User: The target is a short-chain dehydrogenase from Pseudomonas, possibly just one domain of it.

Target sequence: MVPNLDSETLLANASQDLASVQALTVHLAFEVDGSHRDVALGICRILEGVQLMVDRMLDLYEVPEPE

Starting nanobody, numbered sequentially along the chain: QVQLVESGGGPVEAGGSLRLSCAASGRTVVYIITAWFRQAPGKEREFLSVLKITGRLLSIADSVKGRFTMSRDPAKITVYLQMNGLKPEDTAVYYCAAARSSSRYSASSEEAYDDWGQGTQVTVSS

The predicted pose of the binder on its target:
């Protein structure tokens, strides 16, 4: 049975993981050369796109304002 | 136990600038919002600014608007408070605070936040 997690929390975790993977992939791009570096940079570009989509969904959630 | 750690405080001349940093120490915890507060000697703790995990600024106090800005690094590890045009009245202990989930409390309220740092001293000399 899947735990009951709200959508904002799931998206926040996804957002953090995407940022972490991007940082790891950038590090990999600095450690390799030639076609392997081109592949790593291509992965970074895709991750940036997914990051923007997830963060746009997160920005639809509002934080409580003063009454 | 998660503890937020502030750094970057210290003495600075009036008109100068400082950048404060806030990062979690220890285990990985995901926060939906992170905020800065400050407390001047003999005064109550004052809300300054709050940022969503997305990097969107939700609110900034009128007292520092135009002088302070809030941001975070691309890896979403560190949150910053850039303080420009510092005045002696900005002298205070600066705290970061963060929430793991939404609450019924206003984001400007201390009760909205689950985890707090120990604070970093900023002293602005005239």
């Amino acid at each position: 049975m899947v735990p009951n997690l709200d959508s904002e929390t799931l998206l926040a975790n996804a957002s953090q993981d995407l940022a972490s993977v991007q940082a790891l992939t950038v590090h990999l791009a600095f450690e390799v050369d030639g076609s392997h570096r081109d592949v790593a940079l291509g992965i970074c570009r895709i991750l940036e796109g997914v990051q923007l989509m997830v963060d746009r969904m997160l920005d639809l959630y509002e934080v409580p304002e003063p009454e | 136990q998660v503890q937020l750690v502030e750094s970057g405080g210290g003495p600075v001349e009036a008109g100068g600038s400082l950048r404060l940093s806030c990062a979690a120490s220890g285990r990985t915890v995901v926060y939906i919002i992170t905020a800065w507060f400050r407390q001047a000697p003999g005064k109550e703790r004052e809300f300054l600014s709050v940022l969503k995990i997305t990097g969107r600024l939700l609110s900034i106090a009128d007292s520092v608007k135009g002088r302070f800005t809030m941001s975070r690094d691309p890896a979403k590890i560190t949150v910053y408070l850039q303080m420009n045009g510092l005045k002696p009245e900005d002298t205070a202990v600066y705290y970061c605070a963060a929430a793991r989930s939404s609450s019924r409390y206003s984001a400007s309220s201390e009760e909205a936040y689950d985890d707090w740092g120990q604070g970093t001293q900023v002293t602005v000399s005239s």

Advisor: All structures and binding effects here are model predictions, and experiments might show something different.

User: What does I33L, in the binder's CDR1, do?

Advisor: Predicted binding is essentially unchanged, so the starting design remains the reference. Leucine rests against target V63 as isoleucine does, although binder I32 loses contact with target E8.

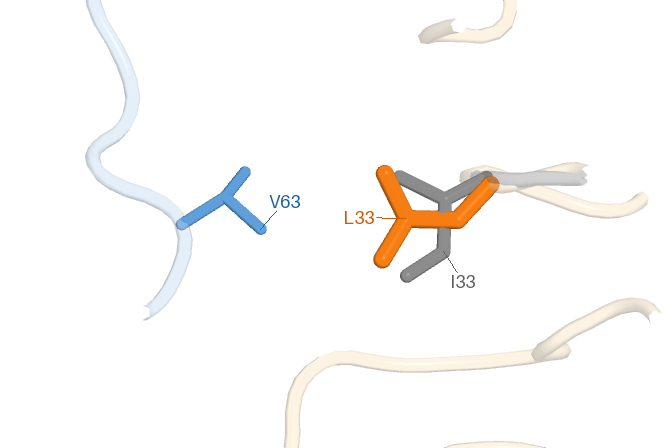
I33L beside target V63, with the old side chain gray, the new one orange and target residues blue. Throughout, dashed lines are the polar contacts of just the one model drawn; the description keeps to bonds found in a majority of the models.

User: How about S103L in CDR3?

Advisor: The predicted effect is neutral, and the reference stays. Serine only grazes target P64, and leucine only grazes V63, so the extra hydrophobic surface seems to find little use. Binder R56 also loses contact with target D59.

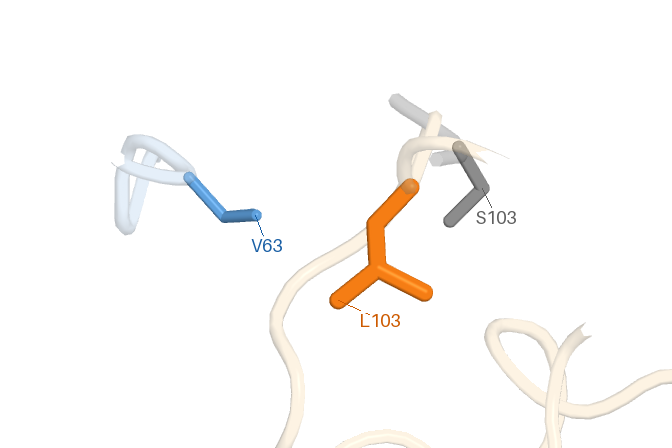
S103L with target V63.

User: And K52H in CDR2?

Advisor: This candidate is less likely to bind, by the model, and is dropped. K52 forms a salt bridge with target D59 and hydrogen bonds to the backbone of target L58 and Y61. The candidate cannot be placed reliably, but histidine, shorter and mostly uncharged, probably cannot reproduce that network.

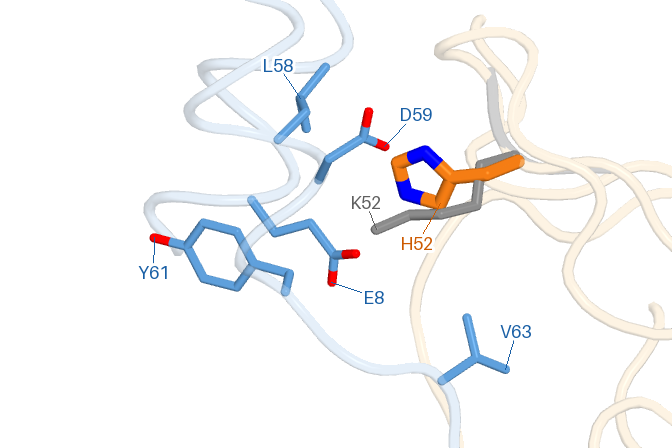
K52H laid onto the reference pose, with target L58, D59 and Y61.

User: What happens with I33F?

Advisor: Predicted binding holds level, leaving the reference as it is. Phenylalanine also lies against target V63, suggesting that this contact accepts several hydrophobic shapes without rewarding extra size.

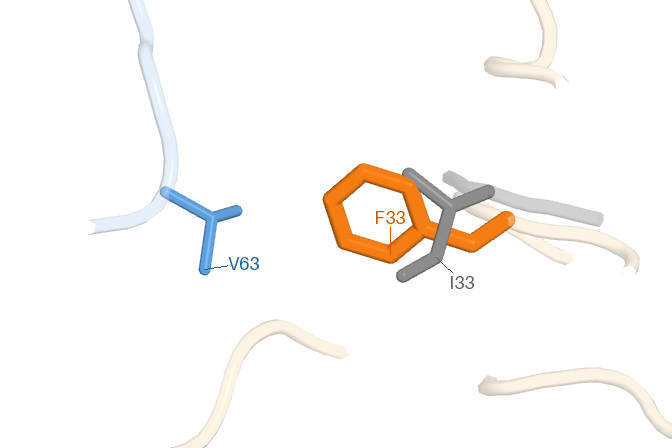
I33F next to target V63.

User: What about T54H in CDR2 together with R104L in CDR3?

Advisor: Predicted binding is weaker, and neither is kept. T54 nestles against target D55, L58 and D59 and hydrogen bonds to D59, while R104 just brushes P64. A ring may fit poorly in threonine's place, but the pose is uncertain and either substitution could be responsible.

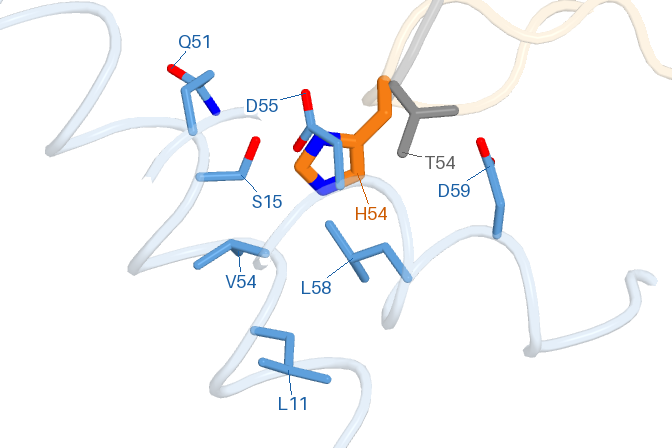
T54H overlaid on the reference pose, with target D55, L58 and D59.

User: And I32P in CDR1 with S102Y in CDR3?

Advisor: The predicted effect is negative, so the pair is discarded. In the reference, I32 touches target E8 and S102 hydrogen bonds to it. Proline could distort its loop, or tyrosine could crowd the site, but no dependable pose emerges and the effects cannot be separated.

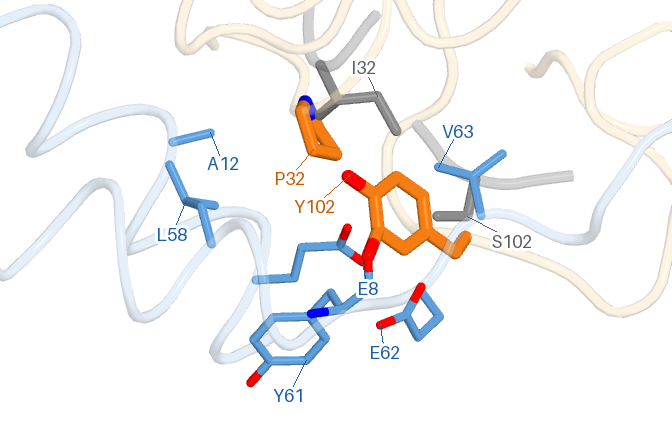
S102Y and I32P with target residues including E8, A12 and V63.

User: What does S103N do?

Advisor: It makes no real difference to predicted binding and is not adopted. Asparagine, like serine, only skims target P64, consistent with a position at the fringe of the interface.

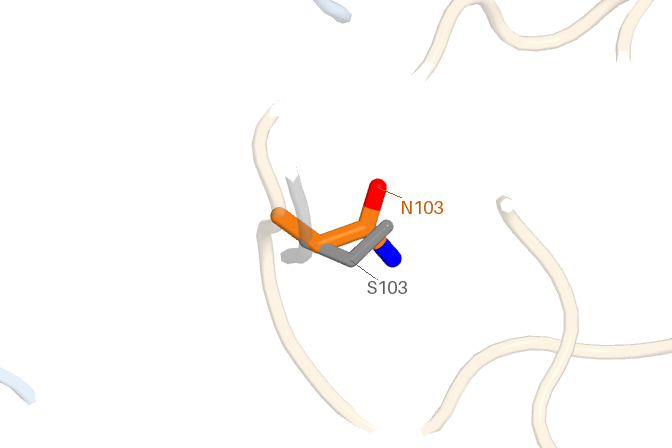
S103N, with no target residue close enough to be drawn.

User: How does the binder's L58F, in CDR2, fare?

Advisor: The model rates it less likely to bind, so the reference stands. Leucine sits against target V63. The candidate's placement is unreliable, but an aromatic ring may be too bulky beside this target loop.

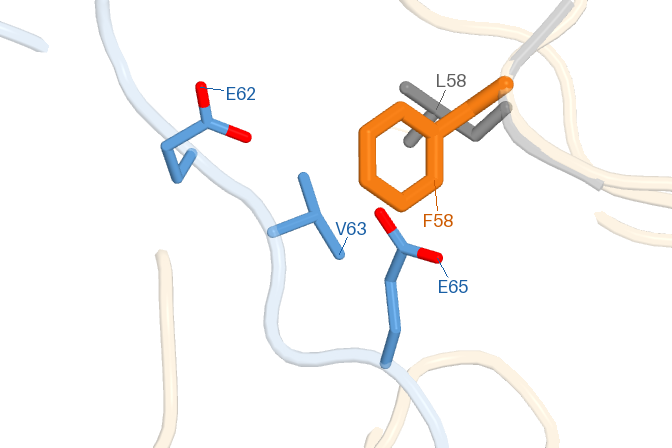
L58F with target E62, V63 and E65.

User: What about R104F?

Advisor: Predicted binding weakens, and R104 stays. Arginine hardly reaches target P64 and the candidate has no trustworthy pose, so contacts do not explain the loss. Removing a positive charge near an acidic target is one possible cause.

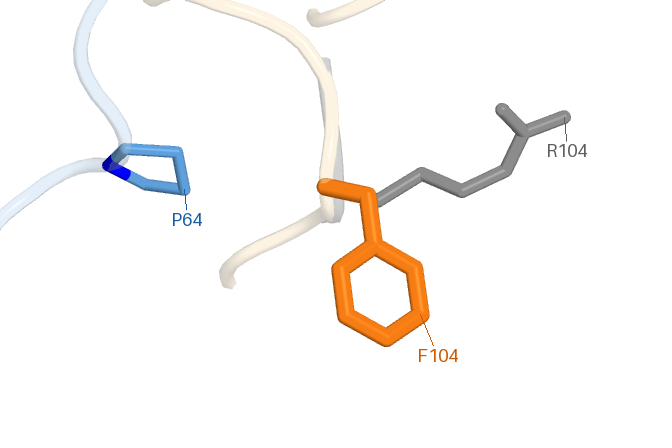
R104F laid onto the reference pose, near target P64.

User: And R56D in CDR2 with S102G?

Advisor: Together they have a negative predicted effect and are set aside. R56 lies against target D59, where aspartate would bring like charges together, and glycine removes the hydroxyl that bonds to target E8. Repulsion is plausible, but the pose is uncertain and neither substitution is isolated.

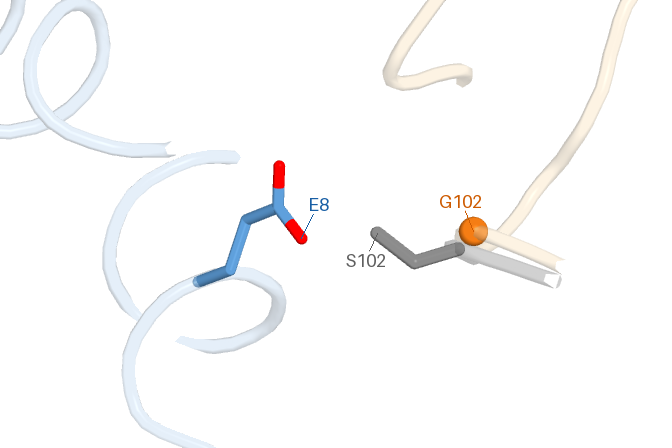
S102G overlaid on the reference pose, with target E8.

User: What about I53V in CDR2 with S102Y?

Advisor: The pair is less likely to bind, by the model, and is not kept. Valine shortens the side chain touching target A12, while tyrosine replaces the serine bonded to E8. There is no reliable pose. Both candidates containing S102Y lose ground, which casts suspicion on it without isolating it.

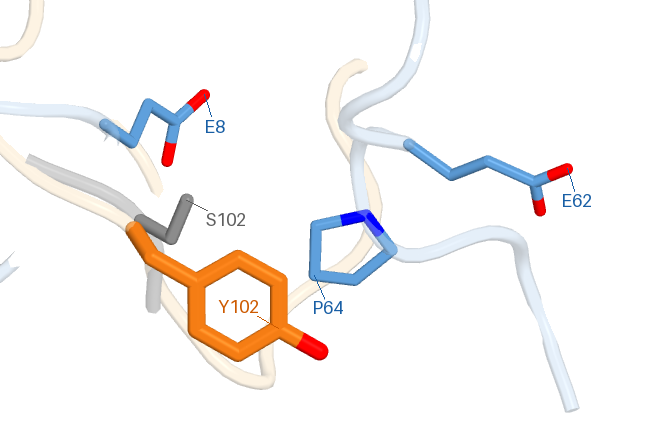
S102Y laid onto the reference pose, with target E8, E62 and P64.

User: What does S108G in CDR3 do?

Advisor: Predicted binding is stronger, and this candidate becomes the reference. Serine and glycine both make only glancing contact with target P66, so contacts do not account for the gain. Glycine's backbone freedom may help the loop settle.

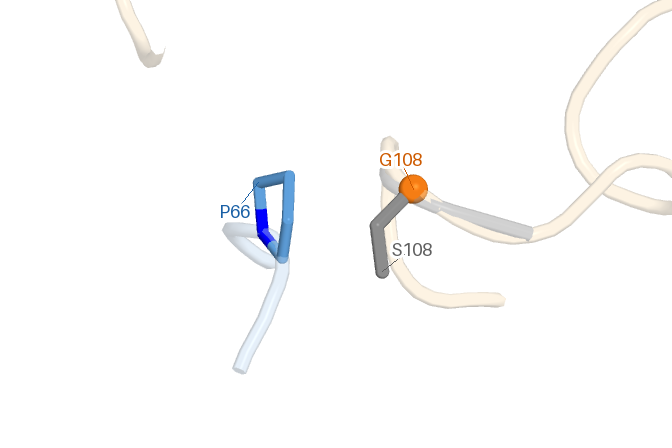
S108G near target P66.

User: And the binder's L58A with S102G?

Advisor: The predicted effect is positive, and both join S108G in the new reference. Alanine still touches target V63, while glycine gives up the hydrogen bond to E8. Elsewhere, binder K52 gains contact with V63, and binder S106 bonds to the backbone of target E67.

Smaller side chains may let the target's tail sit closer, which would fit the loss with L58F, though neither substitution can be credited alone. The serine's bond to E8 appears dispensable in this setting.

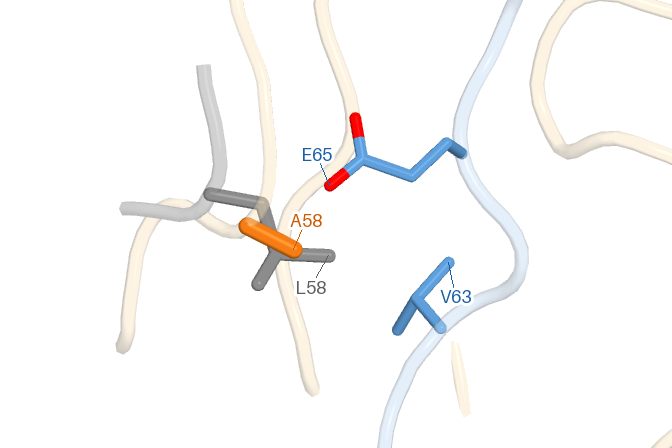
L58A with target V63 and E65.

User: How about K52Y?

Advisor: Predicted binding is much weaker, so K52 stays. Lysine now hydrogen bonds to the backbone of target L58, D59 and Y61, pairs with the charge of D59 and touches V63. The candidate cannot be placed with confidence, but tyrosine, like histidine, lacks the flexible, positively charged tip that seems to suit this cluster of oxygens.

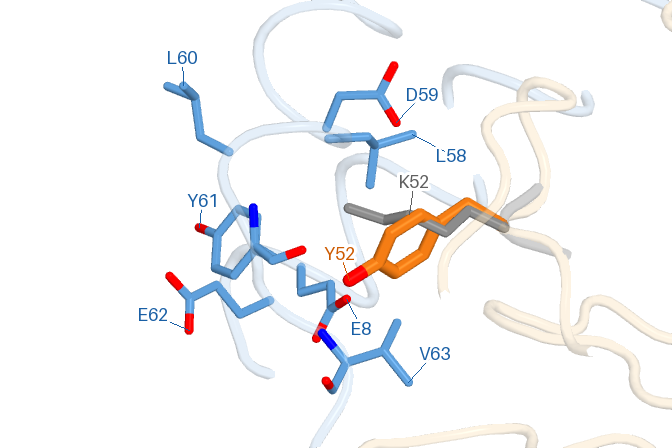
K52Y overlaid on the reference pose, with target L58, D59, Y61 and V63.

User: What happens with I53F?

Advisor: The predicted effect is strongly negative, and the reference is unchanged. Isoleucine contacts target A12, whereas phenylalanine also reaches S15, Q16 and L58. However, binder K76 loses contact with target A19. The ring may push the partners out of their preferred fit, so touching more residues need not help.

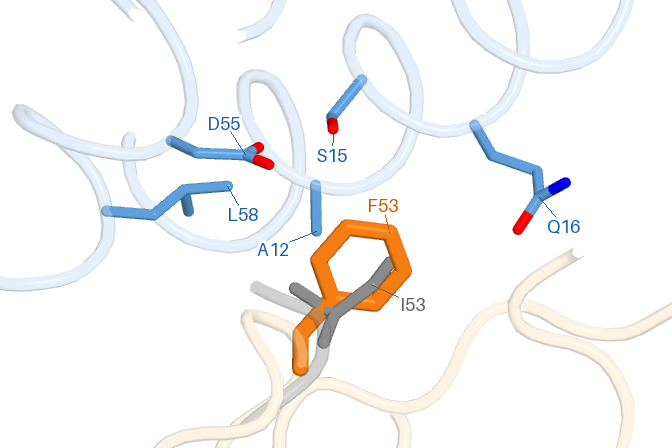
I53F with target A12, S15, Q16 and L58.

User: And A107T in CDR3?

Advisor: This candidate is more likely to bind, by the model, and becomes the reference. Alanine makes a backbone-to-backbone hydrogen bond with target P64. Threonine bonds to the P64 backbone through its side chain, pairs its own backbone with that of E65, and leans against V63 and P64. A small hydroxyl-bearing residue seems well suited to the tail's exposed backbone.

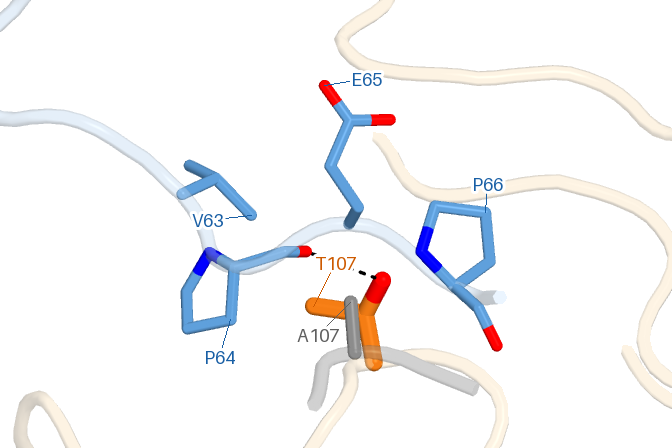
A107T alongside target V63, P64, E65 and P66.

User: What about T107S?

Advisor: Predicted binding is about equal, so T107 remains. Serine loses the packing against target V63 and P64 but keeps the hydroxyl's bond to P64 and pairs with the backbone of both P64 and E65. This suggests that hydrogen bonding matters more here than threonine's methyl group.

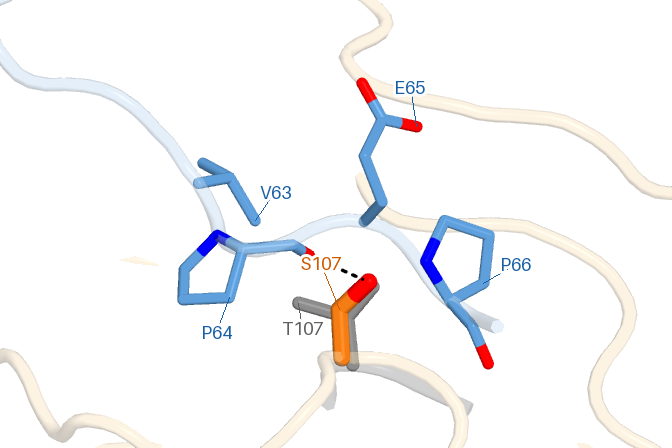
T107S alongside target V63, P64, E65 and P66.

User: And I53T?

Advisor: By the model it is far less likely to bind, and it is dropped. Threonine makes only faint contact with target A12 and L58, and a new contact between binder K76 and target S15 does not compensate. Together with I53F, this suggests that both size and hydrophobic character matter here.

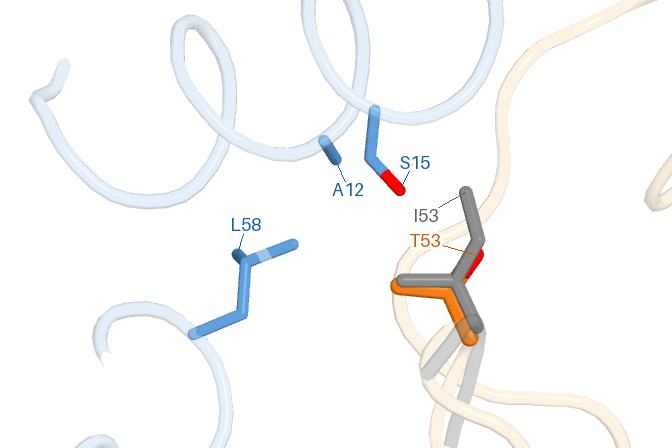
I53T with target A12, S15 and L58.

User: Which design is best overall?

Advisor: The one carrying L58A, S102G, A107T and S108G. Its predicted binding is much stronger than the starting design's, and its interface is modelled with confidence.

Final sequence: QVQLVESGGGPVEAGGSLRLSCAASGRTVVYIITAWFRQAPGKEREFLSVLKITGRLASIADSVKGRFTMSRDPAKITVYLQMNGLKPEDTAVYYCAAARSGSRYSTGSEEAYDDWGQGTQVTVSS

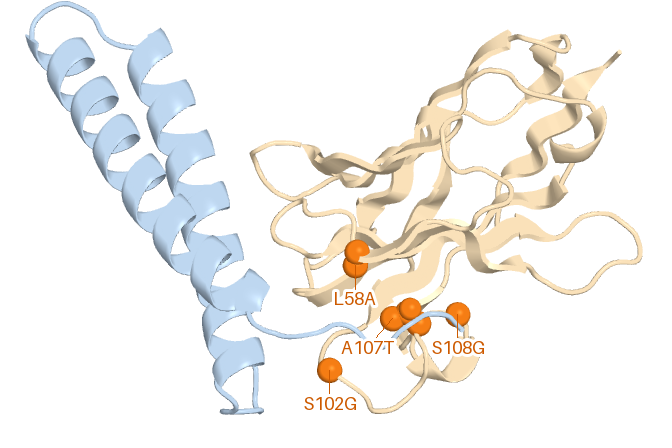
The final complex, with the target pale blue, the binder pale orange and side chains that differ from the start as orange spheres.

User: What does this target want from a binder?

Advisor: Around the target's acidic D55 and D59, the predictions favor positive charges and hydrogen-bond donors. Binder K52 appears central, with T54 and R56 also engaging D59 and framework K76 pairing with D55. Against the helix bearing target A12, they favor isoleucine at binder position 53, with V30 also making contact.

Along the target's tail, from V63 to P66, they favor threonine or serine at binder position 107, glycine at 108, and alanine at 58 combined with glycine at 102. Binder S106 adds hydrogen bonds to the tail's backbone, and F47 and S59 meet P66. Position 33 accepts several hydrophobic residues, and 103 is tolerant.

The predictions disfavor histidine or tyrosine at binder position 52, phenylalanine at 53, 58 or 104, and threonine at 53. T54H, R56D and S102Y also merit caution, though each appears only alongside another substitution.